# Mutating a nanobody against a BFN domain-containing protein

The surface this nanobody covers takes in a helix and the loop after it, a tyrosine-bearing loop, and an acidic stretch nearer the C terminus. It belongs to a BFN domain-containing protein from the Bacteroidota/Chlorobiota group. Every structure and binding effect described here is computed rather than measured.

Target: MKKKRLEIVGMSYSQSQTGAYALILGSPGEKRRLPIIIGGAEAQSIAMELEKMKPARPLTHDLFKSLADHFMISVKEVLINKFEEGIFFSVLLCEHLGEITEIDSRTSDAVAIALRFNCPIFVDEAILEEAGIVMEDEPIGEDPEADIELPKTRKSKSQYADFTEAQLNEMLKVAIEKENYEEASHLRDELSKRNLE

Starting nanobody: QVQLQESGGGLVQPGGSLRLSCAASGSTIGGNPVGWYRQAPGKQREPVAISFDGGVNGYAEPVKGRFTISRDNAQNKVYLQMNSLKPEDTAVYYCWLKRLSRVGKSWGQGTQVTVSS

Here is the predicted structure of the unmutated complex.
Amino acid sequence: MKKKRLEIVGMSYSQSQTGAYALILGSPGEKRRLPIIIGGAEAQSIAMELEKMKPARPLTHDLFKSLADHFMISVKEVLINKFEEGIFFSVLLCEHLGEITEIDSRTSDAVAIALRFNCPIFVDEAILEEAGIVMEDEPIGEDPEADIELPKTRKSKSQYADFTEAQLNEMLKVAIEKENYEEASHLRDELSKRNLE
Amino acid sequence: QVQLQESGGGLVQPGGSLRLSCAASGSTIGGNPVGWYRQAPGKQREPVAISFDGGVNGYAEPVKGRFTISRDNAQNKVYLQMNSLKPEDTAVYYCWLKRLSRVGKSWGQGTQVTVSS
Repeated sequence: MKKKRLEIVGMSYSQSQTGAYALILGSPGEKRRLPIIIGGAEAQSIAMELEKMKPARPLTHDLFKSLADHFMISVKEVLINKFEEGIFFSVLLCEHLGEITEIDSRTSDAVAIALRFNCPIFVDEAILEEAGIVMEDEPIGEDPEADIELPKTRKSKSQYADFTEAQLNEMLKVAIEKENYEEASHLRDELSKRNLE
Repeated sequence: QVQLQESGGGLVQPGGSLRLSCAASGSTIGGNPVGWYRQAPGKQREPVAISFDGGVNGYAEPVKGRFTISRDNAQNKVYLQMNSLKPEDTAVYYCWLKRLSRVGKSWGQGTQVTVSS
């Protein structure tokens, strides 16, 4: 298994009907980007840390960090290790008293946690090959505070476009089984749009 | 083009209060992160506060507990209530807006805040 280090390239606040947010990951010298759809709460958590801000009350990921620190648990890295039906899965490699444990995590949470622990984020290269998109050539990490407009991302236009009706129905069933009713609503809306034609 | 115009700065004694206002035009603040940065003479700009739509706010450590950010999406305005001001808060304060599909922020021209006896 070959893994590649990623960094946060940016985060796009979508104007989709659902208010979805896109987290864009990439690495120096790599033209492909890994676009990850995340919820508003995870987006706020990530942006808060990127902007070096503290909320009035701890967010969930701040609480996780405090709990881990109190019990001398460190997160050594995040690995995005599975992409299945449009969903990214990650593991946290945690250390406590010299013991390594892998903990399953949504990738949005894993990134928010990685920022607080200042640990590296990796992806299985096969996943980058499968889910990565090529974006316009722009050097990663050379633009610390410039007010520069990013190239248009392809993800907001094609979130569901590459899935068949059968695939969307399966995603809907899974979303309901997992009680992800926000995603289920989005999927029903997309299916409804297709049936009107 | 997005335009941001700050107001409400001025001279205030230590321990005093000021309320900054930022009016946006050319883009809505609704749905977008908005906030404040400041720059003291000879220093780099530093974050002050951020507001997300939906009521979640964040503050830089030196101002937490003393400053309160708020927004009015209907009037397209952002506010910063600054209480218990200290001389260290003396700076030009800049409003900012992060628009969709942009890496950077749109900035205002700034308003001077001076905390001095």

Numbering is sequential along each chain and follows no antibody scheme. All mutations are in the binder, and each round modifies the incumbent, the best design so far.

## Round 1: N57->T and K98->S

N57 in CDR2 grazes target M48, P55 and A56, while K98 in CDR3 rests on target Y13. What do shorter side chains do here?

Prediction: The modelled interface improves, and this design becomes the incumbent. The pose shifts, T57 only brushes the target, and S98 has no steady partner. Contacts are lost elsewhere too, so they leave the gain unexplained.

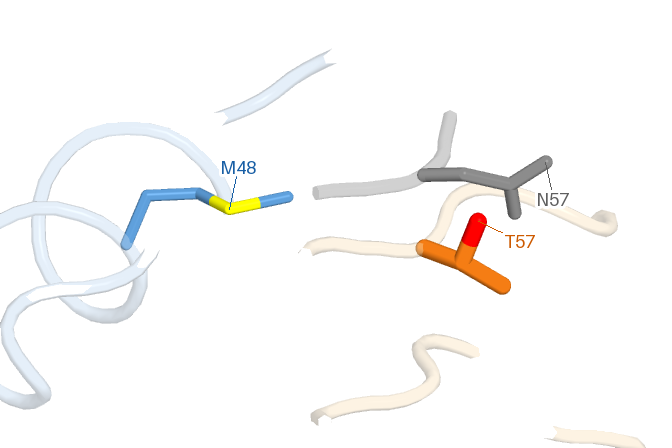
N57->T beside target M48, with the old side chain gray, the new one orange and target residues blue. The close-ups each come from a single predicted structure, whose polar contacts are dashed; the description keeps to bonds found in a majority of the models.

## Round 2: P33->L and V103->T

P33 in CDR1 now lies against target Y21, and V103 in CDR3 skims target V9. How do leucine and threonine compare?

Prediction: Predicted affinity decreases, so both are dropped. Neither new residue holds a contact, although binder I50 gains target E51. Losing the packing on Y21 may contribute.

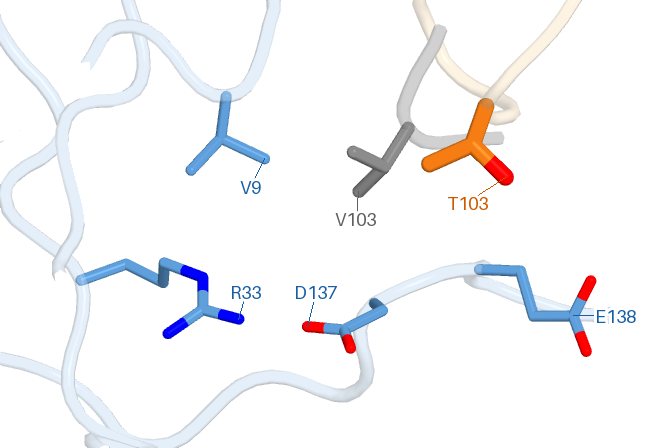
V103->T with target V9, R33, D137 and E138.

## Round 3: F52->Q, R99->W and K105->N

F52 in CDR2 covers Q44, A47 and M48 on the target helix. In CDR3, R99 lightly touches target M11, S12 and the acidic stretch, and K105 forms a salt bridge with target E51. What follows from replacing all three?

Prediction: The modelled interface deteriorates sharply, and the incumbent stays. The variant cannot be placed with confidence. Removing an aromatic ring and a charge pair is plausibly costly, but no single mutation can be blamed.

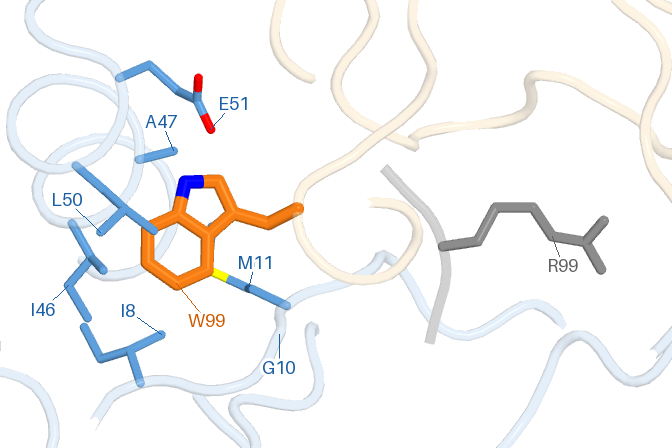
R99->W laid onto the earlier pose, with target residues including M11, A47 and E51.

## Round 4: V56->G and V103->T

V56 in CDR2 leans on target Q44, and V103 still skims target V9. What happens with glycine and threonine?

Prediction: Predicted affinity is about the same, and neither is kept. In a shifted pose, G56 grazes Q44 and T103 brushes target I140 and G141. The two valines seem to contribute little, unless the effects cancel.

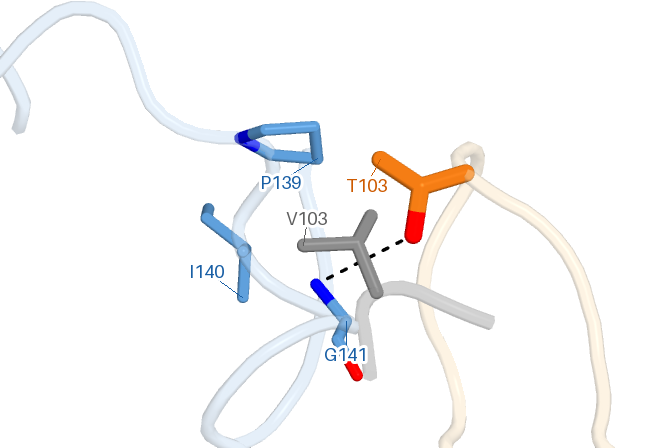
V103->T near target P139, I140 and G141, with the old binder laid onto the new pose.

## Round 5: N32->Y and L100->F

N32 in CDR1 hardly reaches target Y13, while L100 in CDR3 sits against target M11, S12 and I148. How do two aromatic rings fare?

Prediction: Predicted affinity increases, and both carry forward. The binder repositions, with Y32 on target S14 and F100 across target G10, M11 and S12. Binder P33 and S98 also meet Y13. A flat ring may suit the backbone left exposed at G10, though the mutations share the credit.

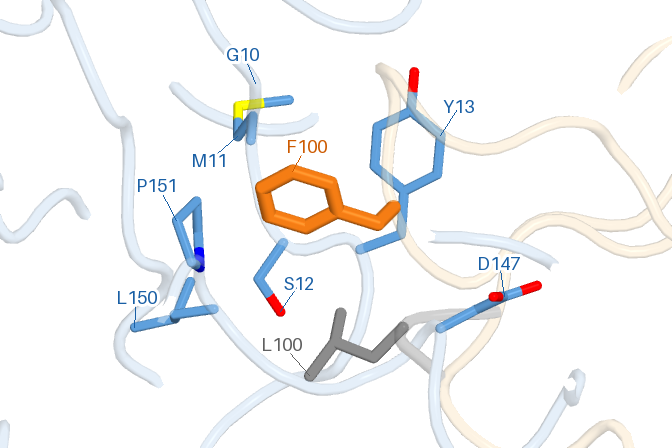
L100->F by target G10, M11, S12 and Y13, with the old binder laid onto the new pose.

## Round 6: R99->K and R102->Y

R99 makes a backbone-to-backbone hydrogen bond with target Y13 and touches target E145. R102 hydrogen-bonds to the backbone of target V9. What does exchanging these arginines do?

Prediction: The modelled interface is no better or worse, so the incumbent stands. K99 keeps the backbone bond and meets target D147, while Y102 lies on target V9 and G10. As the pose moves, binder F100 trades G10 and M11 for target I148, so gains and losses may balance.

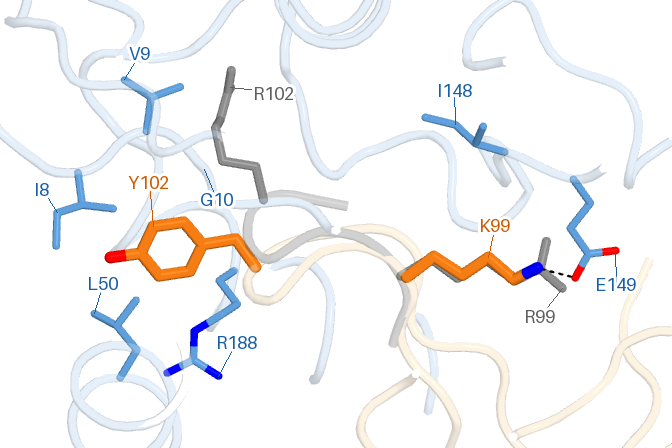
R102->Y and R99->K with target residues including V9, G10 and I148, the old binder laid onto the new pose.

## Round 7: S98->K

S98 rests against target Y13. What if the original lysine returns?

Prediction: Predicted affinity decreases, and serine stays. K98 only grazes target E51, binder R99 loses its backbone bond to Y13, and binder Y32 leaves target S14. The long side chain probably disturbs how CDR3 sits against this loop.

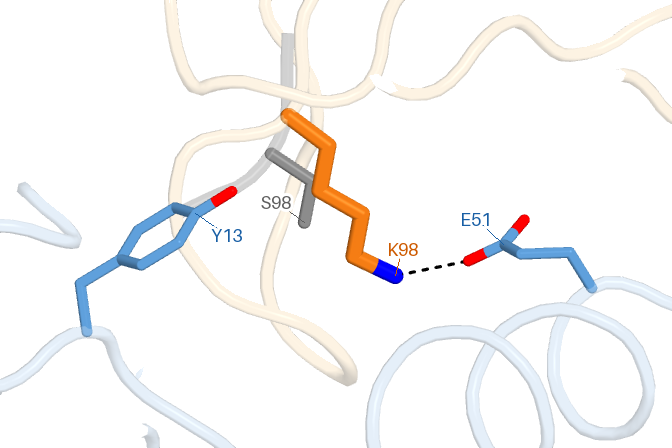
S98->K with target Y13 and E51.

## Round 8: I50->F

I50 in CDR2 contacts target E51 and M53. What does a larger hydrophobic residue do there?

Prediction: The modelled interface deteriorates, and isoleucine is retained. F50 reaches target M48, M53, K54 and P55, but the pose shifts and binder Y59 loses its backbone bond with K54. The ring's bulk seems to displace useful contacts.

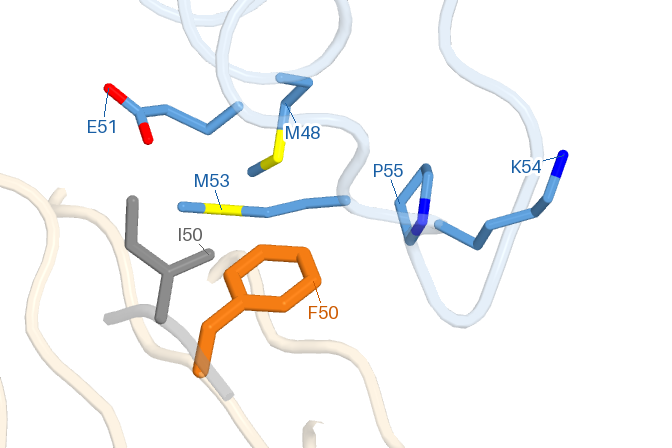
I50->F among target M48, E51, M53, K54 and P55.

## Round 9: G58->R

G58 in CDR2 just touches target M48, M53, K54 and P55. How does arginine behave in its place?

Prediction: A large decrease in predicted affinity leaves the incumbent in place. R58 hydrogen-bonds to target Q44 and lies on M48. However, the binder shifts, its F52 losing M48 and its P33 losing target Y13. Glycine probably allows a close approach that arginine obstructs.

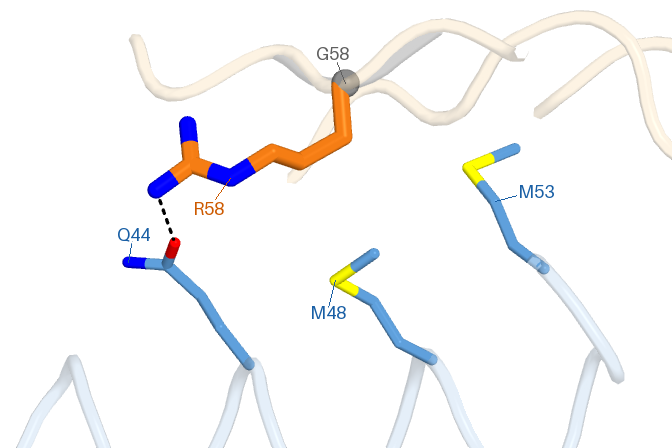
G58->R with target Q44, M48 and M53, the old binder laid onto the new pose.

## Round 10: V103->R

V103 has no lasting target contact in the incumbent. What does a long, charged side chain change?

Prediction: Predicted affinity increases, making this the incumbent. R103 forms a salt bridge with target E138 and rests on target I148, while binder F100 gains target V9. Arginine likely supplies the reach and positive charge that valine and threonine lack near this acidic stretch.

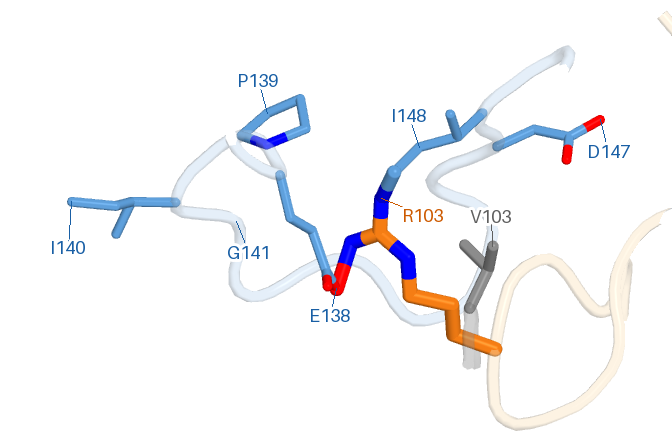
V103->R with target residues including E138, D147 and I148.

## Round 11: S98->K and K105->R

S98 now only brushes target Y13, and K105 pairs with target E51. What comes of lengthening both?

Prediction: The modelled interface deteriorates greatly, and the pair is discarded. K98 lies on Y13, and R105 keeps the salt bridge while bonding to the backbone of target P144. Yet the pose moves, and binder R99 again loses its bond to Y13. Round 7 makes K98 the likelier cause.

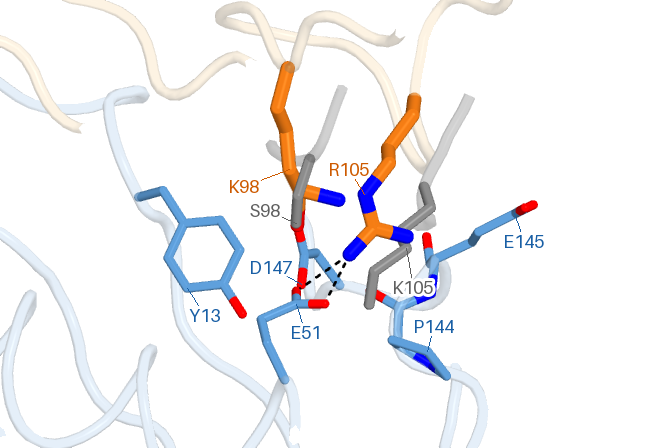
K105->R and S98->K with target Y13, E51, P144, E145 and D147.

## Round 12: P33->L, V56->I and R102->S

P33 sits on target Y13 and V56 on target Q44. R102 bonds to the backbone of target I8 and touches target L50. How does this trio of mutations fare?

Prediction: The modelled interface improves, and all three enter the incumbent. L33 contacts target Y13 and E51, and S102 bonds to the backbone of target V9. I56 makes a backbone hydrogen bond to Q44 and extends to target M48 and L59. Fuller hydrophobic packing may explain the gain, though no mutation is isolated. P33->L also featured in the rejected round 2, so its effect may depend on context.

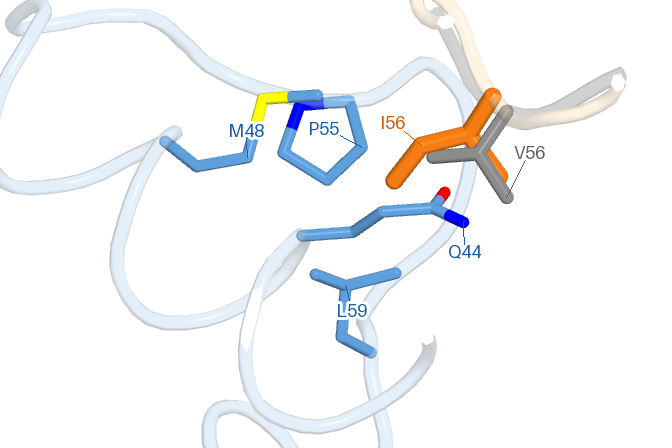
V56->I with target Q44, M48, P55 and L59.

## Round 13: F100->L

F100 lies across target G10, M11, S12 and L150. What if it reverts to leucine?

Prediction: Predicted affinity decreases steeply, so phenylalanine remains. In a changed pose, L100 ends up on target Y21 and binder L33 loses target Y13 and E51. This single mutation suggests that the ring anchors CDR3 on the target strand.

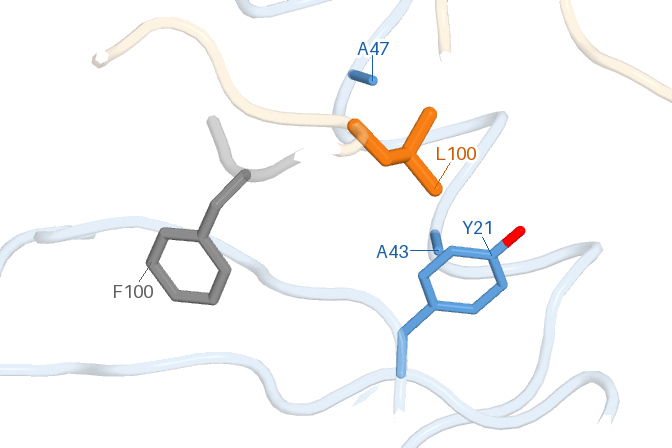
F100->L with target Y21, A43 and A47, the old binder laid onto the new pose.

## Round 14: R99->I and F100->I

R99 bonds to the backbone of target Y13 and touches target E145, while F100 covers the strand around target M11. What do two isoleucines do?

Prediction: The modelled interface deteriorates severely, and neither is adopted. The pose shifts, I99 has no steady partner, and I100 merely grazes M11. Losing the ring could be enough, as round 13 suggests, so the part played by I99 is uncertain.

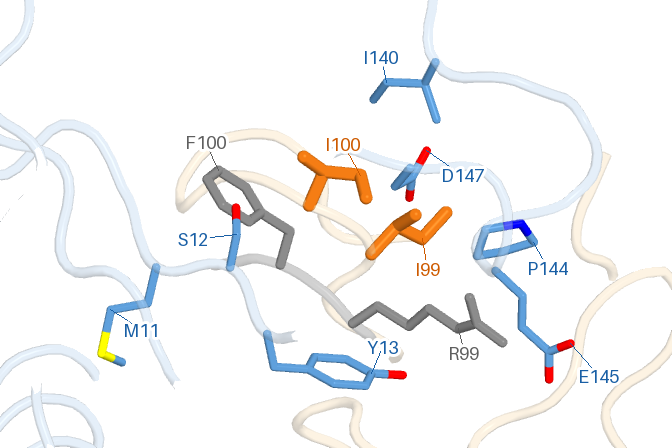
R99->I and F100->I with target residues including M11, S12, Y13 and E145.

## Round 15: G104->P and K105->R

G104 makes no steady contact, and K105 keeps its salt bridge with target E51. How do proline and arginine compare?

Prediction: Predicted affinity increases, and both are kept. R105 preserves the salt bridge, P104 has no lasting partner, and binder L33 loses E51. Proline might stiffen CDR3, but the contacts do not account for the gain.

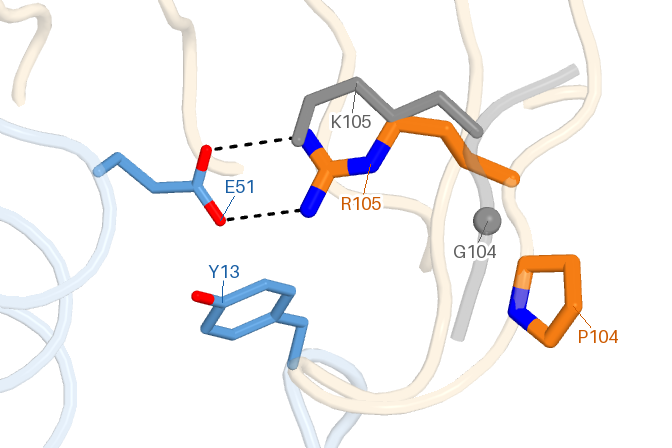
K105->R and G104->P with target Y13 and E51.

## The resulting design

The round 15 design is the best overall, with a confidently modelled interface and a predicted affinity far above the start. It combines the mutations of rounds 1, 5, 10, 12 and 15.

Final nanobody: QVQLQESGGGLVQPGGSLRLSCAASGSTIGGYLVGWYRQAPGKQREPVAISFDGGITGYAEPVKGRFTISRDNAQNKVYLQMNSLKPEDTAVYYCWLSRFSSRPRSWGQGTQVTVSS

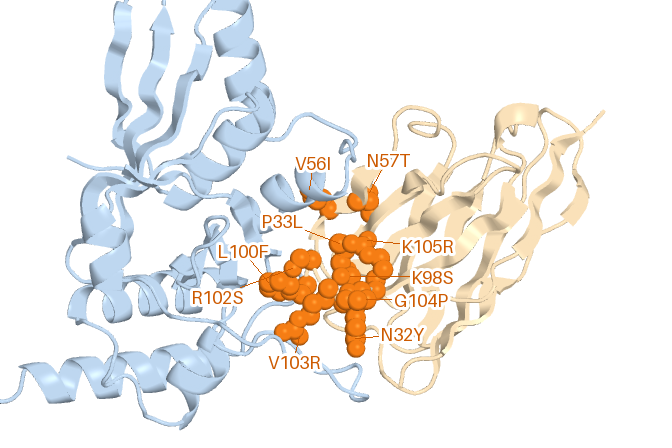
The whole final complex, with the target pale blue, the binder pale orange and side chains that differ from the start as orange spheres.

## What this target wants

Along the target strand and the Y13 loop, the predictions favor a CDR3 that lies close enough for backbone hydrogen bonds, made by binder R99, S101 and S102. They favor an aromatic ring at binder position 100, over target G10 to S12, and a small residue at 98, beside Y13.

On the helix and the following loop, they favor hydrophobic packing from binder I50, F52 and I56, with binder Y59 bonded to the backbone of target K54. A positive residue at 105 pairs with target E51. Arginine at 103 is also favored, although its salt bridge to target E138 is absent from the final model.

The predictions argue against lysine at 98, leucine at 100, phenylalanine at 50 and arginine at 58. The last two make new contacts of their own, but the binder shifts and gives up others.